Researcher: A phenylalanine on a helix sits in the middle of this site on a DNA polymerase beta domain-containing protein from Burkholderiales.

The target sequence is: MAVPRFILDRRDDIAALCRQHRARRLELFGSATRPDFSPETSDLDFVVDLPEDQPPGGYADAFFGLKQGLERLFDRPVDLLTDASLVNPYLRQRINAERVAVYGA

The starting minibinder is: PLSDREIKRLIDKFLKKYRLKFSSTQKIVLFGMFMKIMEKRGIEPSEETVEAFVRQVVAAVRR

Modeller: That is target F64, ringed by binder F22 from a loop, L30 from helix 2, and V57, A60 and V61 from helix 3. All structures and outcomes here are computed, not measured. Each mutant of the binder is compared with the baseline, the best design so far.

Researcher: Does I28T/V61F impair binding?

Modeller: Yes, predicted binding is impaired. In the baseline, I28 on helix 2 rests against target S85, while V61 touches target F64 and makes a backbone hydrogen bond to target Q68. The mutant cannot be placed reliably, and neither edit can be blamed alone.

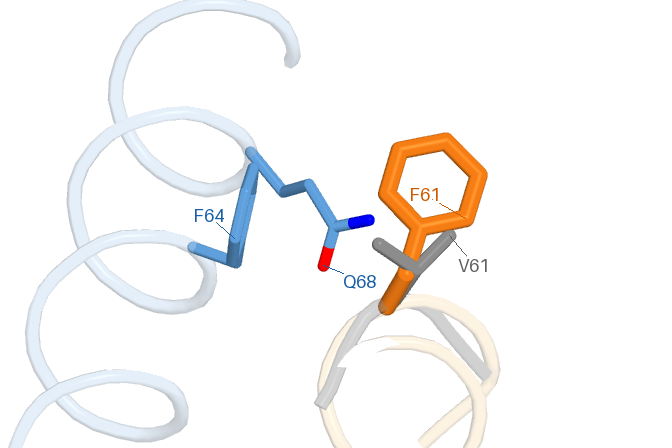
V61F beside target F64 and Q68, with the old side chain gray, the new one orange and target residues blue. Here and below, any dashes link polar atoms that lie close in one sampled model; the description keeps to bonds found in a majority of the models.

Researcher: True or false: V61M would cost some binding.

Modeller: False; predicted binding is retained. Methionine keeps both of valine's interactions and also lies against target Q68. Target F64 gains binder M33 as a neighbour but loses binder A60. With no clear advantage, V61 stays.

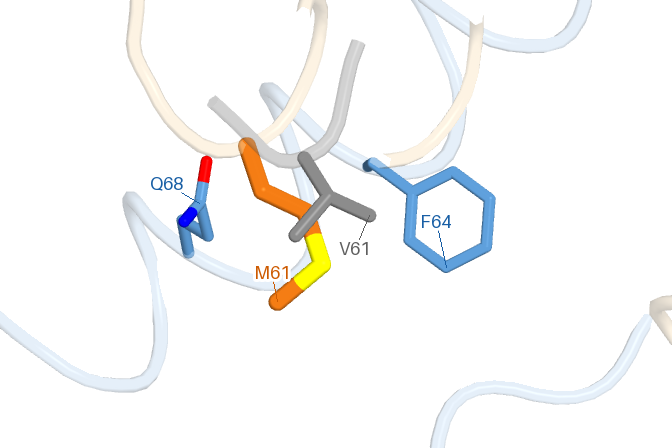
V61M with target F64 and Q68.

Researcher: Up, down or flat: how does R41E/A60Y affect binding?

Modeller: Flat, as modelled, so neither edit is kept. Binder position 41, on helix 2, loses its contact with target P56. The tyrosine keeps alanine's contacts with target D61 and F64, adding target A60 and a backbone hydrogen bond to target Q68. A gain may be offsetting a loss.

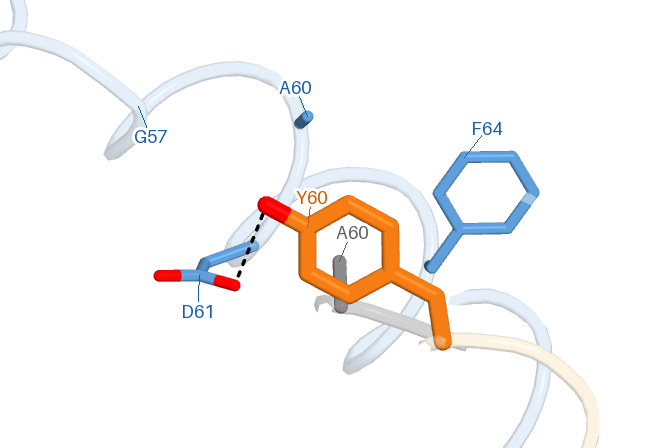
Binder A60Y with target G57, A60, D61 and F64.

Researcher: Does M33A leave binding unchanged?

Modeller: No, predicted binding goes down. M33 reaches from helix 2 to target Y59, A60 and F63. Alanine is probably too short to cover that hydrophobic patch, and the mutant has no dependable placement.

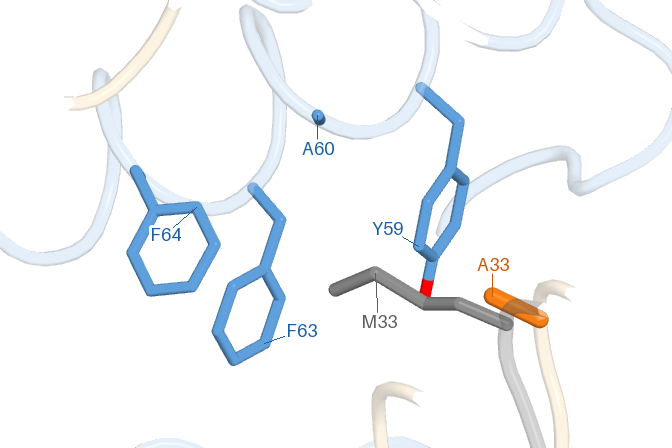
M33A with target Y59, A60, F63 and F64.

Researcher: Does V29L bind more tightly than the baseline?

Modeller: No, it is predicted to bind far less tightly. V29, on helix 2, nestles among target F63, L81 and S85. Leucine is also hydrophobic but longer, so crowding is plausible, though the mutant's pose is too uncertain to show it.

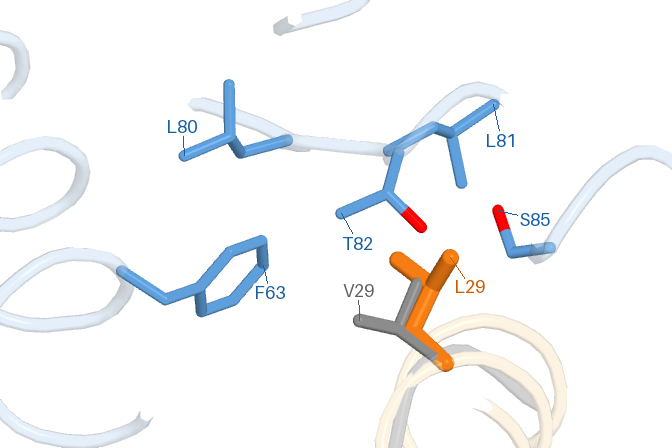
V29L laid onto the earlier design's pose, with target F63, L80, L81, T82 and S85.

Researcher: Is Q26L favourable or unfavourable for binding?

Modeller: Favourable in the prediction, and it becomes the baseline. Q26, on helix 2, touches target K67 and hydrogen-bonds to the backbone of target L80. Leucine instead lies against target F63 and F64. Burying a nonpolar side chain against those rings seems to outweigh the lost bond.

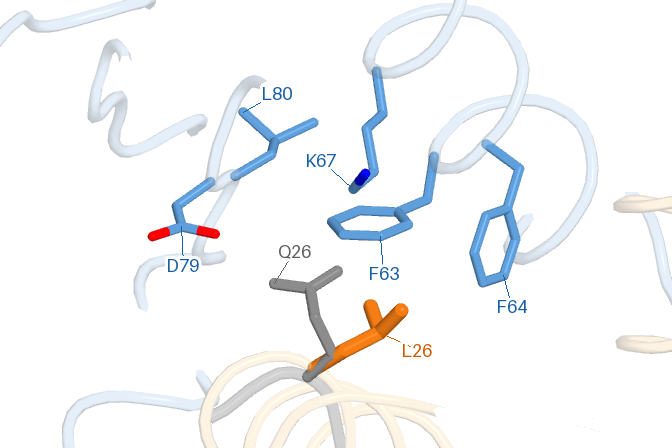
Q26L with target F63, F64, K67, D79 and L80.

Researcher: Does R41M/V61H impair binding?

Modeller: Yes, predicted binding is severely impaired. Methionine loses arginine's contact with target P56. Histidine makes a backbone hydrogen bond to target Q68 but gives up valine's packing on target F64, which binder A60 also loses. Either edit, or both, could be responsible.

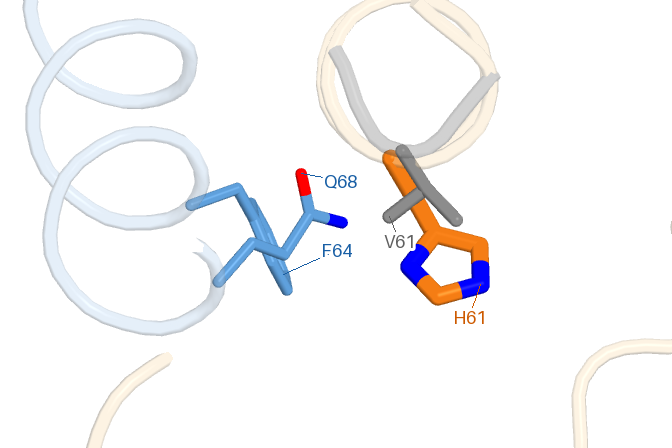
V61H with target F64 and Q68.

Researcher: True or false: F22R/K40G would cost some binding.

Modeller: True, predicted binding falls. F22 touches target F64, and K40, on helix 2, touches target E52 and D53; neither replacement holds a steady contact. Binder L26, V29 and I37 also lose target F63, S85 and Y59, respectively. Removing the ring or loosening the helix with glycine could each contribute.

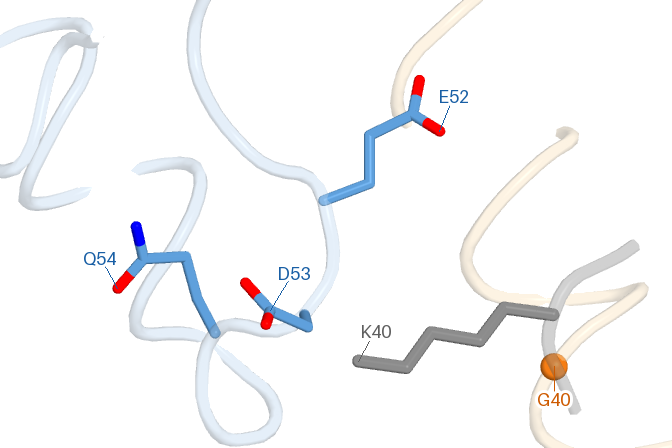
K40G with target E52, D53 and Q54.

Researcher: Up, down or flat for R41L?

Modeller: Sharply down, as computed. Arginine lies against P56 in a target loop, whereas leucine only grazes it. Shorter reach may matter, but that small contact change hardly explains so large a drop.

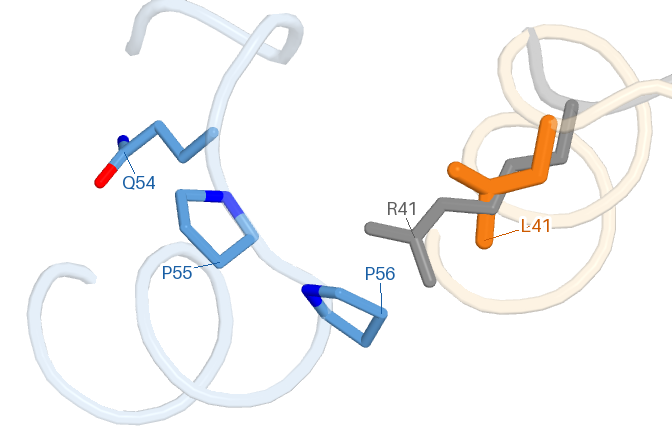
R41L with target Q54, P55 and P56.

Researcher: Does L26G leave binding unchanged?

Modeller: No, predicted binding drops steeply, and the pose becomes uncertain. Glycine removes the side chain that meets target F63 and F64, and its flexibility may also unsettle helix 2.

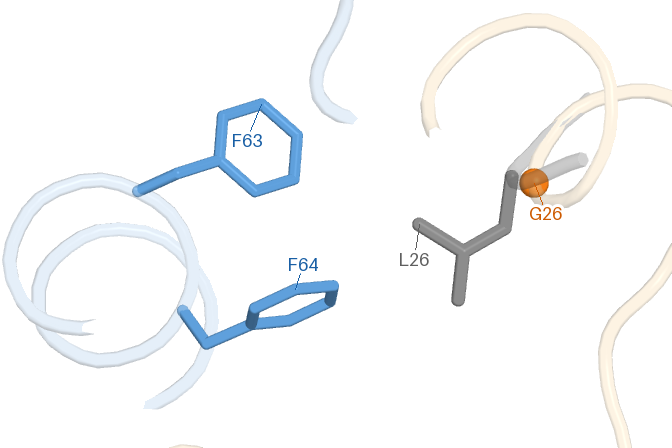
L26G with target F63 and F64.

Researcher: Does V29Y bind more tightly than the baseline?

Modeller: No, far less tightly in the prediction, with no trustworthy pose. Both leucine and tyrosine fare badly here, suggesting that the space among target F63, L81 and S85 fits little more than valine.

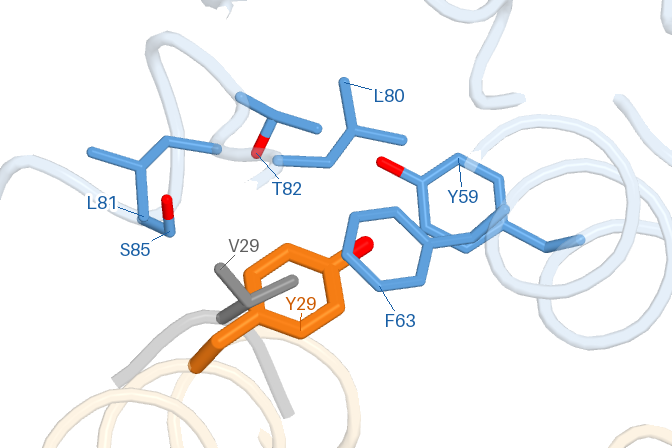
V29Y with target Y59, F63, L80, L81, T82 and S85.

Researcher: Is T25R/I28E favourable or unfavourable?

Modeller: Favourable for predicted binding, and both edits join the baseline. On helix 2, arginine keeps threonine's contact with target L81 and adds a salt bridge to target D79, despite approaching the like-charged target R94. I28 only brushes target S85 in the previous baseline, and glutamate brushes target S85 and V87. The salt bridge is a tempting explanation, but no mutant separates the two edits.

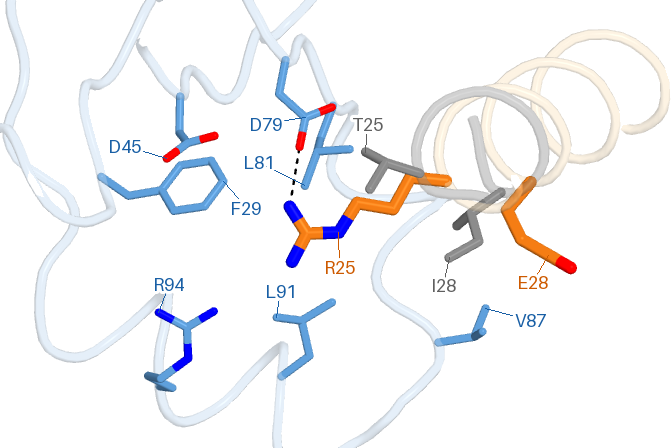
T25R/I28E with target F29, D45, D79, L81, V87, L91 and R94.

Researcher: Does L30W/Q56L impair binding?

Modeller: Yes, modelled binding is greatly impaired. In the baseline, L30 meets target F64 and Q56, on helix 3, meets target G57. Tryptophan might crowd the phenylalanine, but with two edits and no reliable pose, the cause stays open.

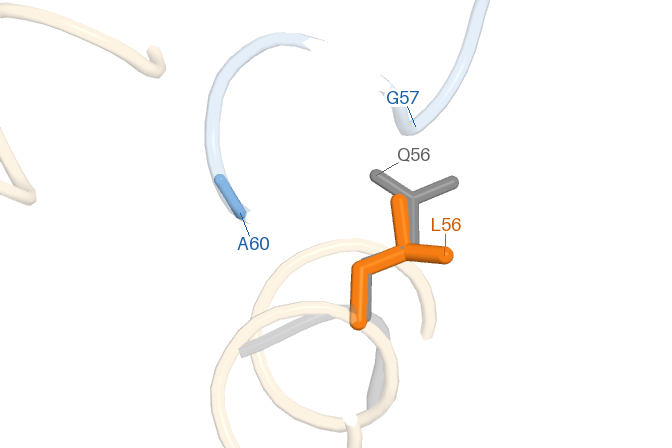
Q56L laid onto the earlier design's pose, with target G57 and A60.

Researcher: True or false: R41V would cost some binding.

Modeller: True, and the predicted loss is large. Arginine reaches target P56, while the valine mutant cannot be placed with confidence. As with leucine, a shorter hydrophobic side chain seems unsuitable. Positive charge may not be essential, though, since glutamate is tolerated alongside A60Y.

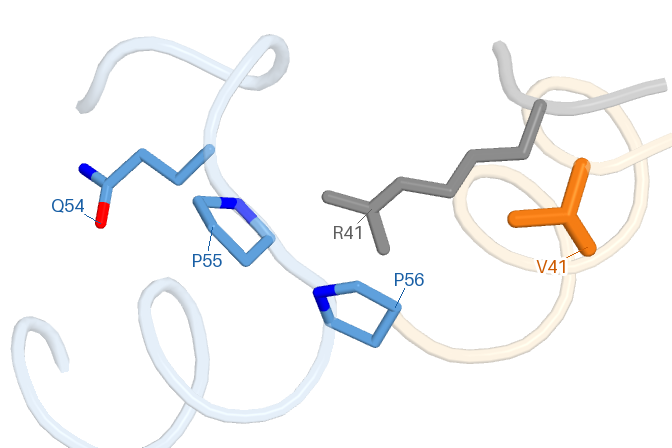
R41V with target Q54, P55 and P56.

Researcher: Up, down or flat for M33W/Q56Y?

Modeller: Far down, by prediction. Methionine touches target Y59, A60 and F63, but tryptophan keeps only Y59. Binder position 56 trades target G57 for packing and a hydrogen bond to the backbone at target A60. The binder shifts, and its L26 and A60 both lose target F64. Added bulk at either position may be displacing it.

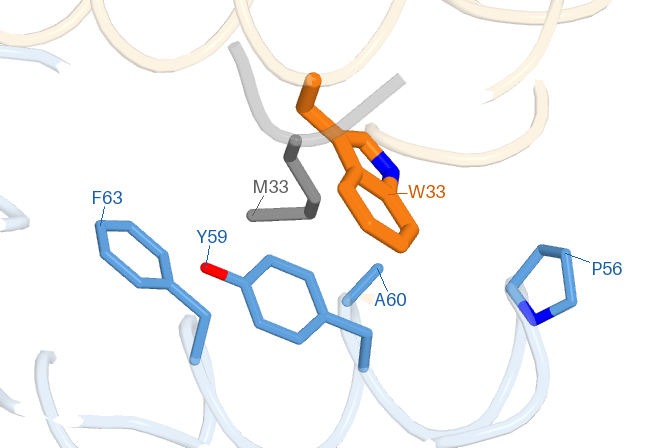
M33W with target P56, Y59, A60 and F63.

Researcher: Does K40Y leave binding unchanged?

Modeller: No, predicted binding goes up, and the edit is carried forward. In the baseline with T25R/I28E, K40 has no lasting target contact, whereas tyrosine rests against target E52 and D53. Its rigid ring may offer that loop a steadier surface than flexible lysine does.

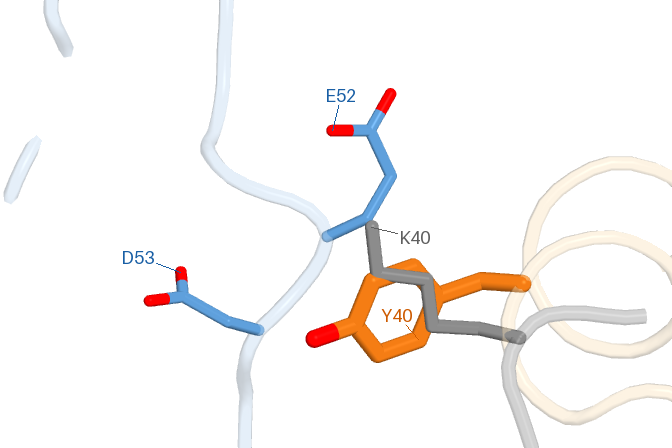
K40Y with target E52 and D53.

Researcher: Does K36R bind more tightly than the baseline?

Modeller: No, about as tightly in the prediction, so K36 stays. This helix 2 lysine skims target E52 and A84, while arginine packs against E52 and forms a salt bridge with it. The cost of drawing those charges out of water may cancel the benefit.

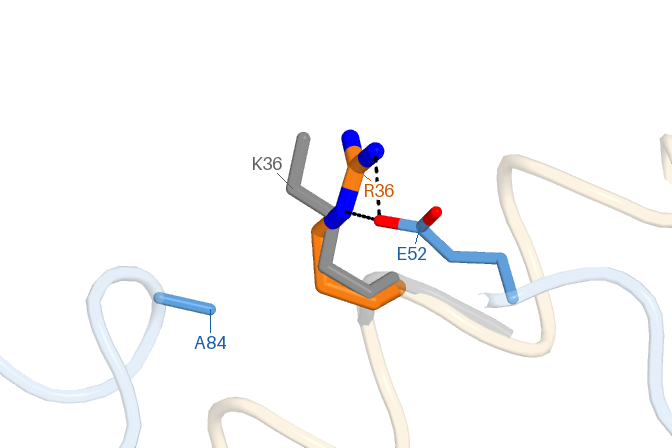
K36R with target E52 and A84.

Researcher: Which design ranks highest overall?

Modeller: The one carrying T25R/Q26L/I28E/K40Y. Its predicted binding is far better than the start's, and its interface is modelled with confidence.

Its sequence is: PLSDREIKRLIDKFLKKYRLKFSSRLKEVLFGMFMKIMEYRGIEPSEETVEAFVRQVVAAVRR

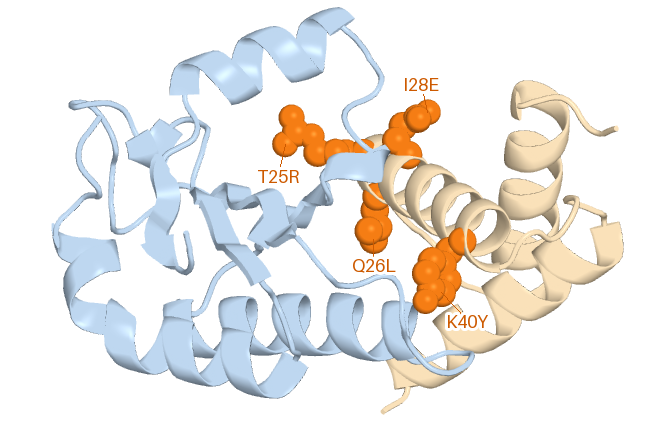
The whole final complex, with the target pale blue, the binder pale orange and side chains that differ from the start as orange spheres.

Researcher: What does this target want from a binder?

Modeller: The predictions favour a closely fitted hydrophobic centre. Binder F22, L26, L30, V57, A60 and V61 surround target F64, while binder L26, V29 and M33 cover target F63. They prefer leucine at 26, compact valine at 29 and long, flexible methionine at 33, with valine or methionine acceptable at 61.

Around that centre, they favour the R25/E28 pair, with R25 bridging to target D45 and D79 in the final model, and tyrosine at 40 against target E52 and D53. Binder R41 is worth keeping and ends up hydrogen-bonded to the backbone of target Q54. Binder R63 forms a salt bridge with target D61, though no mutant tests it.

In the binder, the predictions argue against enlarging 29, stripping the side chain at 26 or 33, and putting leucine or valine at 41. Arginine at 22, glycine at 40, tryptophan at 30 or 33, replacements at 56 and rings at 61 are suspect only from paired edits. An extra contact, even a salt bridge, does not by itself promise better predicted binding.